The target was RelE, a bacterial toxin that cleaves messenger RNA on the ribosome. The site posed a mixed chemical problem. One helix presented H85, N86, E87, Y88, M89 and K90, so that opposite charges, polar groups and a thioether lay close together. The loop after it (W91, S92, I93, E94) offered backbone groups for hydrogen bonding, and neighboring strands supplied S49, the nonpolar residues I50, I51 and V56, and N54. A binder had to satisfy the polar groups and balance the charges while still covering the greasy surface.

The starting binder was an antibody Fv, with residues numbered sequentially along each chain.

Target, RelE: MKVIGKGVINEFKAKHADARSQVDSWLAEAEAAVWETPAGVKQRYGSASIINSNVVFNIKGNAYRLWVKINYKNGVVLIKKAGTHNEYMKWSIE

Starting binder, heavy and light chains: VH: EVKLVESGGGLVKPGGSLKLSCAASGFTLSRYTMSWIRQTPEKRLEWVATIKPLGDEKYYPDSVKGRFTISKDNARNTLYLQMSSLRSGDTALYYCTRLADNPTEMDVWGQGTTVTVSS VL: DVLMTQTPLSLPVSLGDQASISCRSSQSSLYGDPDDDFEWYLQKPGQSPKLLIYKASNRVSGVPDRFSGSGSGTDFTLKISRVEAEDLGVYYCFQINGSTLTFGSGTKLEIK

This is the structural model for those sequences.
Amino acid sequence: MKVIGKGVINEFKAKHADARSQVDSWLAEAEAAVWETPAGVKQRYGSASIINSNVVFNIKGNAYRLWVKINYKNGVVLIKKAGTHNEYMKWSIE
Amino acid sequence: EVKLVESGGGLVKPGGSLKLSCAASGFTLSRYTMSWIRQTPEKRLEWVATIKPLGDEKYYPDSVKGRFTISKDNARNTLYLQMSSLRSGDTALYYCTRLADNPTEMDVWGQGTTVTVSS
Amino acid sequence: DVLMTQTPLSLPVSLGDQASISCRSSQSSLYGDPDDDFEWYLQKPGQSPKLLIYKASNRVSGVPDRFSGSGSGTDFTLKISRVEAEDLGVYYCFQINGSTLTFGSGTKLEIK
């Protein structure tokens, strides 16, 4: 997948050094992946929440959340937000 | 104008049931995390339920878990709170809320609807 | 359970006075967020609560700079440098901790 909006996770990693390796692993997998449907995402990331084009990944168990939008037709992942579980409790989606 | 209007409150006997409604206008309810918060006669604020966008996750405090159900109808742009096994401690003014996600959005509260649980 | 204890419960002041309200959480944030998920709300008479301060110290747009929040961990303070009539009402602290939303007991700010 082509991943755009990486500034979001770069800021997140600067603030949350304990999540850095798991975010880097997620990014490497997303860039290498061919997710053609939500089922492909769910097969690899069984705990991910999927709402239309919106996907919320867990990072470091329940500590952090990563919200993306996926265009499955064009193979694009847009990073929207990254934050703690507490921040996630107030997130809105597009 | 962004607005929330609660309705469906009233007098109910202990053990009874009641369903509250919250009509949203000026925004699309399905895009936001929504909550019910109640204010007791002693003026304490108590959280009672949260629903994530599209209704995929719901959260409750232990005090209401198993008795209250938050839900929404996206076509009607309306939030609900189904209450059952009501107790005198559930007597309160019930607010529907959209809590602020970030500094560019303000939190939104309705005016509330009163539930009185009394013999 | 998280308990949020506010002091004082009632705060009578004269207009122009400084006011200070304290809030203590029984438990720090579960996820160690350095910004703490701590907020202050004001409920004016006959109105619903409104957010004043988020992330312990940040004013919501339109909130006057005479309001200031401080603190971290479990101890938080709201100060009003010069109380005006529009500041009267009940102040609540608030914290998100895990999946739980908790309000403080409230502090009534009123004129002597």

In this design, heavy-chain K52, E57 and Y59 met the helix, L54 lay against I51 and I93, and D101 paired with K81. From the light chain, E39 paired with K90 and K55 with E87, while I96 covered N86, M89 and K90.

All structures were modeled, and every effect was judged from a prediction model's estimate of the interface; nothing was measured, and whether any candidate binds is unknown. Each candidate was built on the template, meaning the best design up to that point.

### Heavy-chain T33→L

The first candidate carried a single mutation in CDR-H1. In the template, the side chain of T33 hydrogen-bonded to the backbone of target W91. The prediction for T33→L was a severely impaired binder, and the template stayed as it was. No reliable placement of L33 emerged, so its contacts could not be read. Leucine has no hydroxyl, and the loss of that hydrogen bond probably contributed.

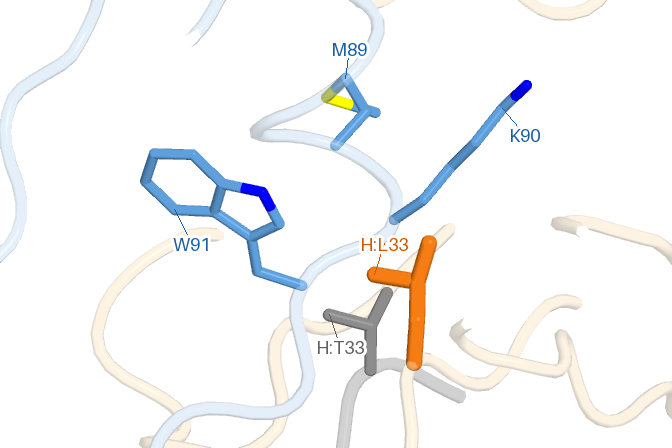
Heavy-chain T33 (gray) and its replacement L33 (orange), with target residues M89, K90 and W91 in blue. Throughout, dashed lines are the polar contacts of just the one model drawn; the text follows the consensus of the predictions, so the two can differ.

### Heavy-chain R31→H + light-chain D35→S + K55→E + I96→D

This candidate changed both chains. The backbone of heavy-chain R31 hydrogen-bonded with that of I93. In the light chain, D35 had no steady contact, K55 paired with E87 although K15 was also near, and I96 packed against N86, M89 and K90. When the four mutations were modeled together, the complex was strongly destabilized, and the template was kept. The new side chains could not be placed with confidence. One plausible factor is that K55→E replaced an attraction to E87 with a repulsion, but the four effects were not separated.

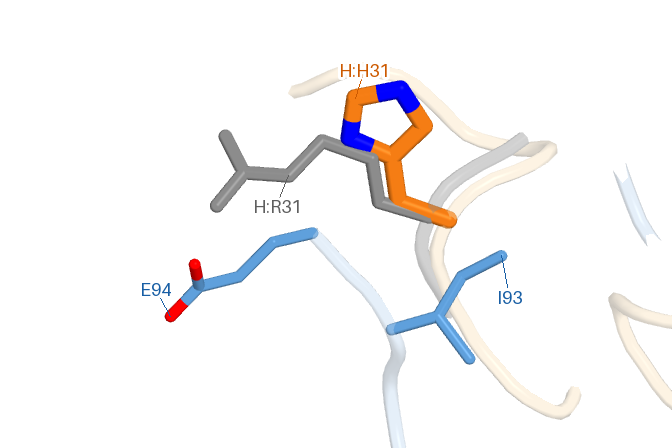
Heavy-chain R31→H, with the variant laid onto the template's pose, near target residues I93 and E94.

### Heavy-chain K52→M

K52, in CDR-H2, packed against Y88 and hydrogen-bonded to its backbone. A binder acquiring K52→M was expected to form a more stable complex, and this candidate became the new template. M52 rested on both Y88 and M89. Nearby, the hydrogen bond from the T33 side chain moved from the backbone of W91 to that of M89, and R31 packed on I93; L54 lost its contact with I93, and E57 its hydrogen bond to Y88. An uncharged, nonpolar side chain presumably suited M89 better than lysine did.

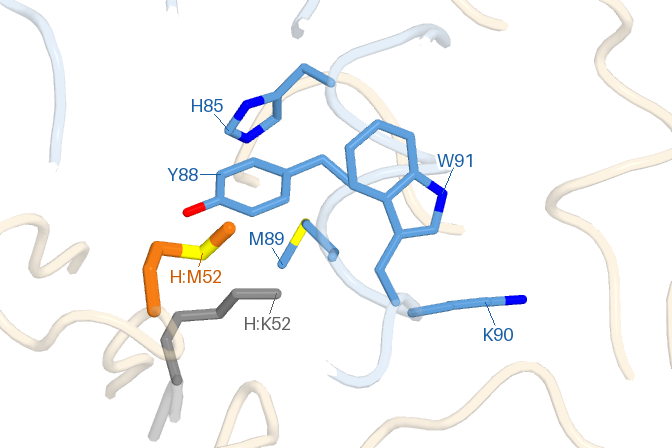
Heavy-chain K52→M beside target residues H85, Y88, M89, K90 and W91.

### Heavy-chain E105→S

E105, in CDR-H3, had no steady contact with the target. With serine in its place, the binder was predicted to associate far more readily than the template, and it was carried forward. S105 itself only grazed K90. Elsewhere, the hydrogen bond between E57 and Y88 returned, light-chain D37 took over from E39 as the partner of K90, and I96 packed on K90. These shifts accompanied the gain, but the direct contacts of residue 105 do not explain its size.

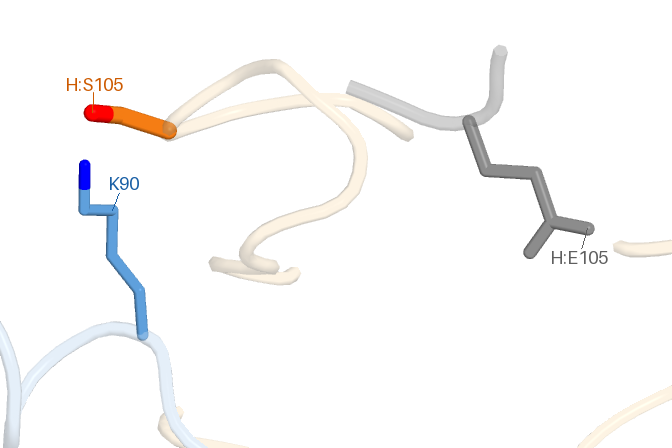
Heavy-chain E105→S near target residue K90, with the old binder laid onto the new pose.

### Heavy-chain L99→R + A100→T + light-chain S29→E + D37→A

In the template, heavy-chain L99 packed on M89 and A100 lay at the edge of K90. Light-chain S29 brushed N86, while D37 packed on N86 and formed a salt bridge with K90. The prediction for the combination was a severely impaired binder, so the template was retained. R99 now sat close to K90, A37 kept only the packing on N86, T100 made slight contact with K90 and S92, and E29 had no steady contact. The salt bridge between R31 and E94 was also lost. Placing a positive charge near K90 while removing its acidic partner probably hurt, though the shares of the four mutations are unknown.

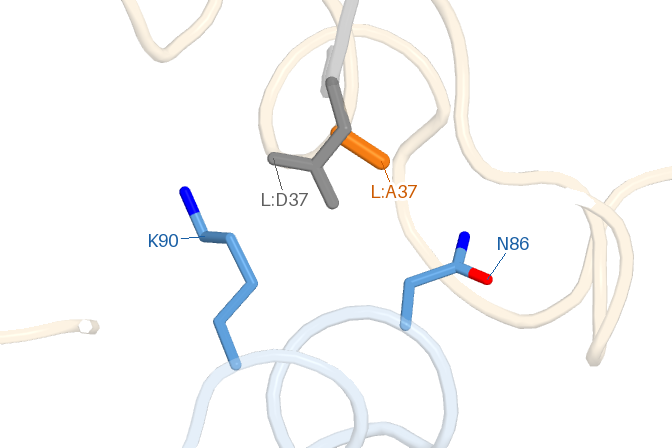
Light-chain D37→A beside target residues N86 and K90.

### Heavy-chain M52→Y

Position 52 was revisited with an aromatic residue. M52 packed on Y88 and M89. When M52→Y was modeled, the complex was strongly destabilized, and methionine stayed in the template. Y52 nevertheless packed on H85, Y88 and M89 and hydrogen-bonded to H85, so its own contacts do not explain the loss. Elsewhere, E57 lost its hydrogen bond to Y88 and light-chain I96 its packing on K90.

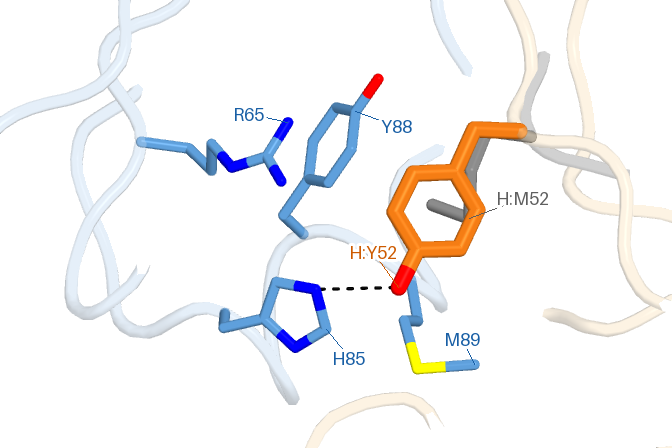
Heavy-chain M52→Y beside target residues R65, H85, Y88 and M89.

### Heavy-chain L54→N + D56→N + S105→T + light-chain I96→K

L54 packed on S49, I50, I51 and N54, and D56 both packed on and hydrogen-bonded to S49. S105 lay at the margin of K90. Light-chain I96 packed on N86 and K90, and its backbone hydrogen-bonded to N86. A binder acquiring all four mutations was expected to form a far less stable complex, and the template was unchanged. No trustworthy contacts were available for the new residues. Polar asparagine is a poor match for the isoleucines under position 54, and lysine at 96 would bring a second positive charge toward K90; either may have contributed.

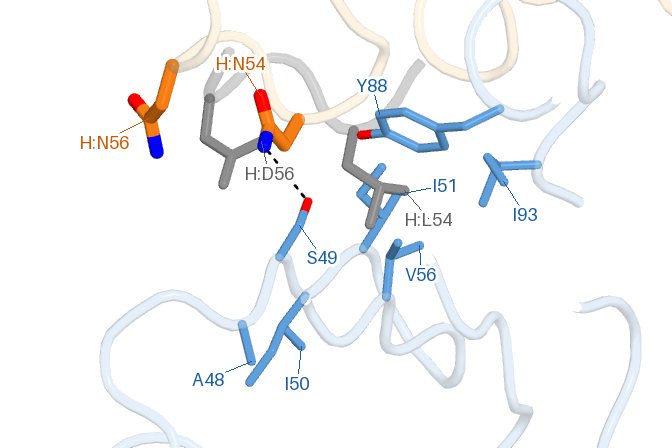
Heavy-chain L54→N and D56→N near target residues A48, S49, I50, I51, V56, Y88 and I93.

### Light-chain N97→Y

N97, in CDR-L3, made only marginal contact with N86. The tyrosine variant was predicted to associate less readily than the template, which was therefore kept. Y97 found no steady contact. Its neighbor I96 lost both the backbone hydrogen bond to N86 and the packing on K90, and heavy-chain E57 lost its hydrogen bond to Y88. The bulkier side chain may have disturbed the loop around I96.

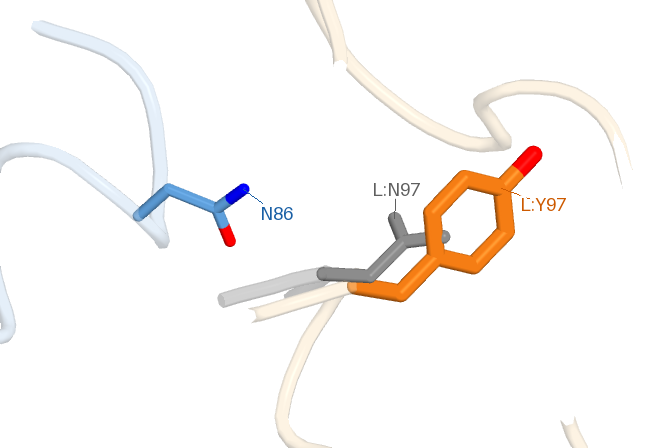
Light-chain N97→Y near target residue N86.

### Heavy-chain L54→Y + D101→W + light-chain S99→M

L54 again covered S49, I50, I51 and N54. The backbone of D101 hydrogen-bonded with that of K90, and the residue also packed there; light-chain S99 touched H85 and M89 only lightly. The prediction was a severely impaired binder, and the template remained in place. The variant's contacts could not be resolved. All three replacements were larger than the originals, so crowding is possible, but no single mutation can be blamed.

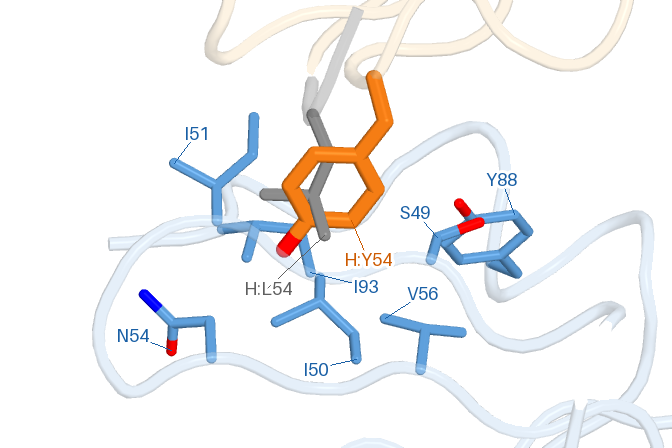
Heavy-chain L54→Y near target residues S49, I50, I51, N54, V56, Y88 and I93.

### Heavy-chain M52→K

This candidate restored the original lysine at position 52, where M52 packed on Y88 and M89. When M52→K was modeled, the complex was strongly destabilized, so methionine was retained. K52 kept the packing and hydrogen-bonded to the backbone of Y88. L54 gained contacts with V56 and I93, and Y59 with M89, but T33 and L99 lost their packing on M89 and R31 its packing on E94. The extra hydrogen bond apparently did not repay the cost of setting a charged group against nonpolar M89.

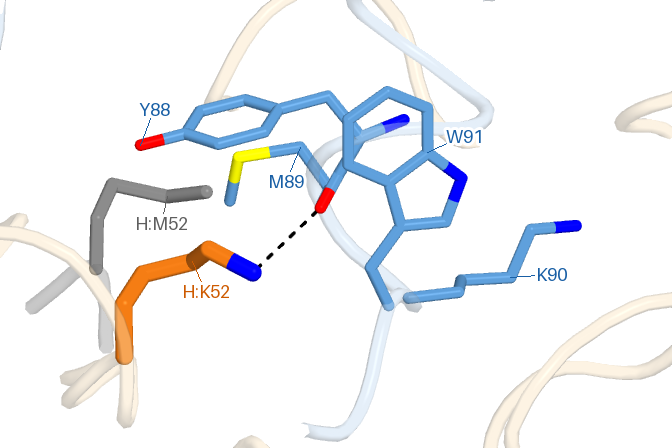
Heavy-chain M52→K beside target residues Y88, M89, K90 and W91.

### Heavy-chain T33→V

T33 packed on M89 and hydrogen-bonded through its side chain to the backbone of the same residue. A binder acquiring T33→V was expected to form a far less stable complex, and the template kept its threonine. V33 still packed on M89 but could not make the hydrogen bond. New hydrogen bonds from D101 to S92 and between the backbones of N102 and K90 did not compensate, while L99 lost its packing on M89 and I96 its backbone bond to N86. Valine is close to threonine in size, so the missing hydroxyl is the likeliest cause.

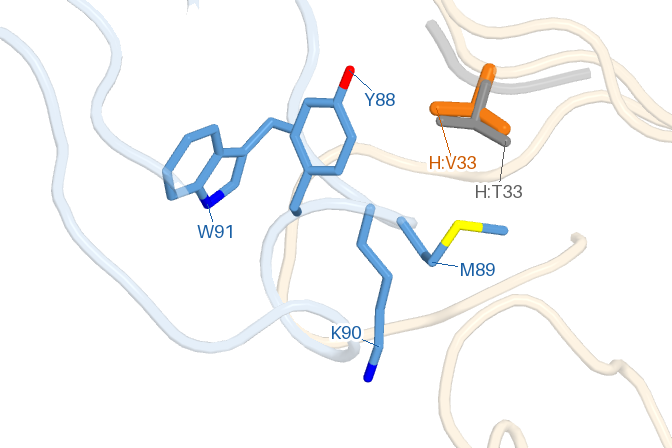
Heavy-chain T33→V beside target residues Y88, M89, K90 and W91.

### Heavy-chain S30→V + T33→M + Y59→N + D101→Q

S30 grazed I93, and T33 held its hydrogen bond to the backbone of M89. Y59 packed on and hydrogen-bonded to H85, and D101 met K90 through packing and a backbone-to-backbone hydrogen bond. The combined variant was predicted to associate far less readily than the template, which stayed unchanged. Its new contacts could not be determined. Methionine lacks the hydroxyl of T33, a probable part of the loss, but the other three mutations may also have mattered.

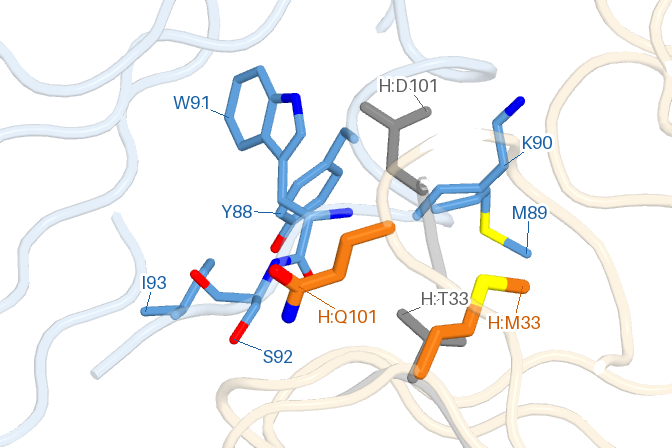
Heavy-chain T33→M and D101→Q, with the variant laid onto the template's pose, near target residues Y88, M89, K90, W91, S92 and I93.

### Heavy-chain L54→F + A100→G + D101→E + light-chain F38→L

L54 covered S49, I50, I51 and N54, A100 barely reached K90, and D101 held K90 as before. Light-chain F38 had no steady contact. The prediction for the four together was an improved binder, which became the template. F54 kept all of the leucine's contacts and added V56 and I93. E101 packed on S92 instead of K90, whose backbone now hydrogen-bonded with those of N102 and P103. G100 still only skirted K90, and L38 touched nothing steadily. The wider nonpolar cover from phenylalanine is a reasonable explanation, but no mutation was tested alone.

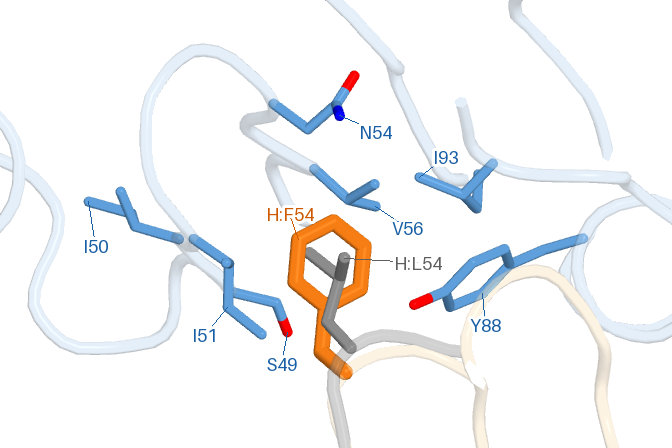
Heavy-chain L54→F near target residues S49, I50, I51, N54, V56, Y88 and I93.

### Heavy-chain F54→H + light-chain N97→K + G98→L

F54 packed across S49, I50, I51, N54, V56 and I93. Light-chain N97 brushed N86, and G98 lay lightly against H85, N86 and M89. When the three mutations were modeled, the complex was strongly destabilized, and the template was kept. H54 reached only S49 and I51, K97 had no steady contact, and L98 packed on H85. Light-chain D33 gained a hydrogen bond to T84, while D56 lost its bond to S49. Histidine is more polar than phenylalanine, which may account for part of the loss, although the light-chain changes were not separated from it.

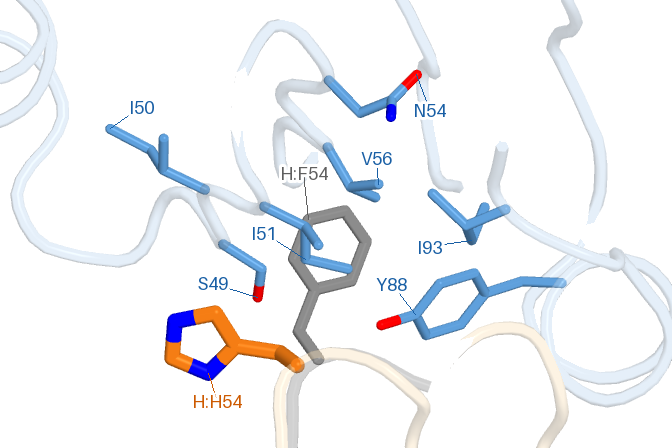
Heavy-chain F54→H near target residues S49, I50, I51, N54, V56, Y88 and I93.

### Light-chain P34→D

P34, in CDR-L1, had no steady contact. A binder acquiring P34→D was expected to form a complex about as stable as before, so the mutation was not carried forward. D34 packed on and hydrogen-bonded to T84, but it also lay near E87, which has the same charge. Attraction and repulsion may have roughly canceled.

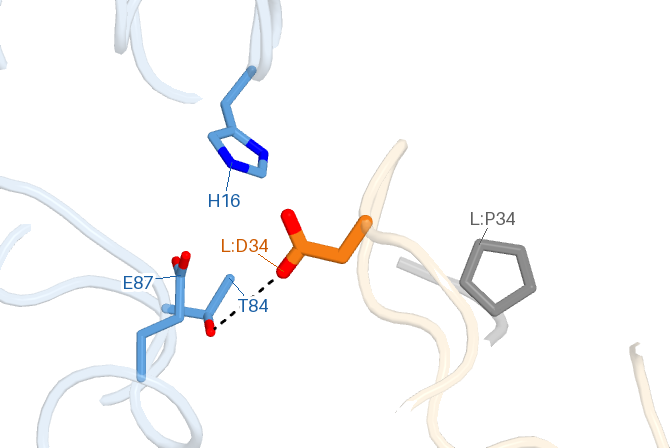
Light-chain P34→D near target residues H16, T84 and E87, with the old binder laid onto the new pose.

### Heavy-chain N102→G + light-chain S29→L + P34→D

N102 packed on E87 and K90 and shared a backbone-to-backbone hydrogen bond with K90. Light-chain S29 barely met N86, and P34 again touched nothing steadily. The combination was predicted to associate more readily than the template, and it replaced it. G102 retained only a faint contact with K90, and neither L29 nor D34 found a steady partner. Instead, neighboring D33 hydrogen-bonded to T84 and packed on T84 and N86, while S99 lost its hydrogen bond to H85. A rearranged CDR-L1 may have helped, but the contacts do not show which mutation was responsible.

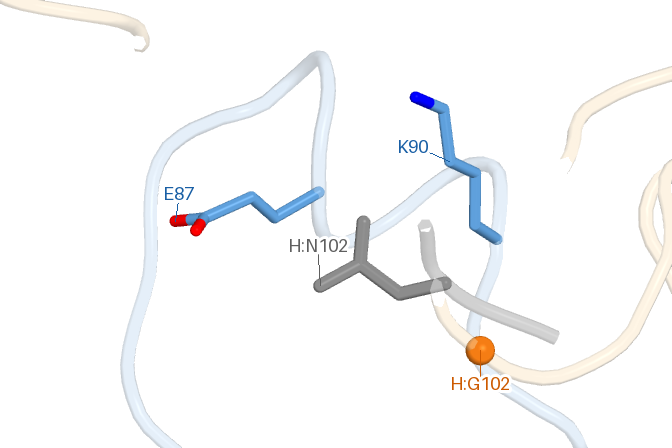
Heavy-chain N102→G near target residues E87 and K90.

### Heavy-chain M52→K + D56→H + light-chain Y31→N

M52 packed on H85, Y88 and M89, D56 hydrogen-bonded to S49, and light-chain Y31 packed on A63. The prediction was a severely impaired binder, and the template stood. K52 hydrogen-bonded to the backbones of Y88 and M89, and H56 kept the bond to S49, but N31 lost its contact. F54 no longer packed on N54, nor Y59 on H85. Lysine at 52 had also been unfavorable alone, so it probably contributed here; the other two shares are unresolved.

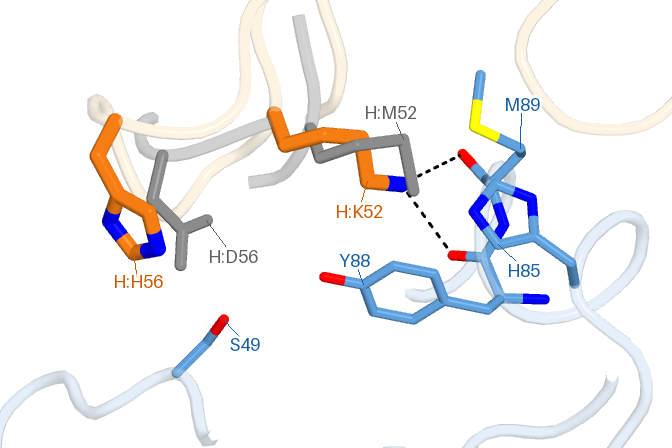
Heavy-chain M52→K and D56→H near target residues S49, H85, Y88 and M89.

### The resulting design

The best design was the candidate with N102→G + S29→L + P34→D, which also carried the earlier heavy-chain mutations K52→M, E105→S, L54→F, A100→G and D101→E and light-chain F38→L. It was predicted to bind far better than the starting antibody.

Final binder, heavy and light chains: VH: EVKLVESGGGLVKPGGSLKLSCAASGFTLSRYTMSWIRQTPEKRLEWVATIMPFGDEKYYPDSVKGRFTISKDNARNTLYLQMSSLRSGDTALYYCTRLGEGPTSMDVWGQGTTVTVSS VL: DVLMTQTPLSLPVSLGDQASISCRSSQSLLYGDDDDDLEWYLQKPGQSPKLLIYKASNRVSGVPDRFSGSGSGTDFTLKISRVEAEDLGVYYCFQINGSTLTFGSGTKLEIK

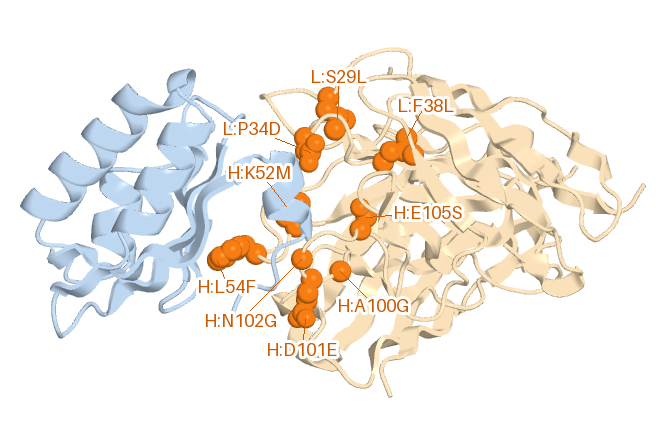
The whole final complex, with the target in pale blue, the binder in pale orange and the side chains that differ from the start as orange spheres.

### What this site asks of a binder

The predictions favored a heavy-chain core built on positions 33, 52 and 54. Position 33 needed a small side chain with a hydroxyl, able to hydrogen-bond to the target backbone at M89: leucine and valine each failed alone, and methionine failed in company. Position 52 favored flexible, uncharged methionine against Y88 and M89; lysine and tyrosine were both much worse, even with added hydrogen bonds. Position 54 appeared to want a broad nonpolar side chain over I50, I51, V56 and I93. Phenylalanine appeared in an improved combination, whereas asparagine, tyrosine and histidine appeared in poor ones, but none was tested alone.

Around this core, charge placement seemed to matter. In the final model, heavy-chain R31 paired with E94, E57 with R65, and light-chain D37 with K90. Adding positive charge near K90, or removing D37, looked unwise, though only combinations tested this. Serine was strongly preferred to glutamate at heavy-chain 105, for reasons the contacts leave open.

In the light chain, the predictions favored keeping I96, which packed on N86 and hydrogen-bonded to it through its backbone; aspartate and lysine there occurred only in failed combinations. A bulky tyrosine at neighboring position 97 was unfavorable by itself. Across the site, an extra contact or hydrogen bond was no guarantee of a better prediction: the side chain also had to suit its surroundings in size, charge and polarity.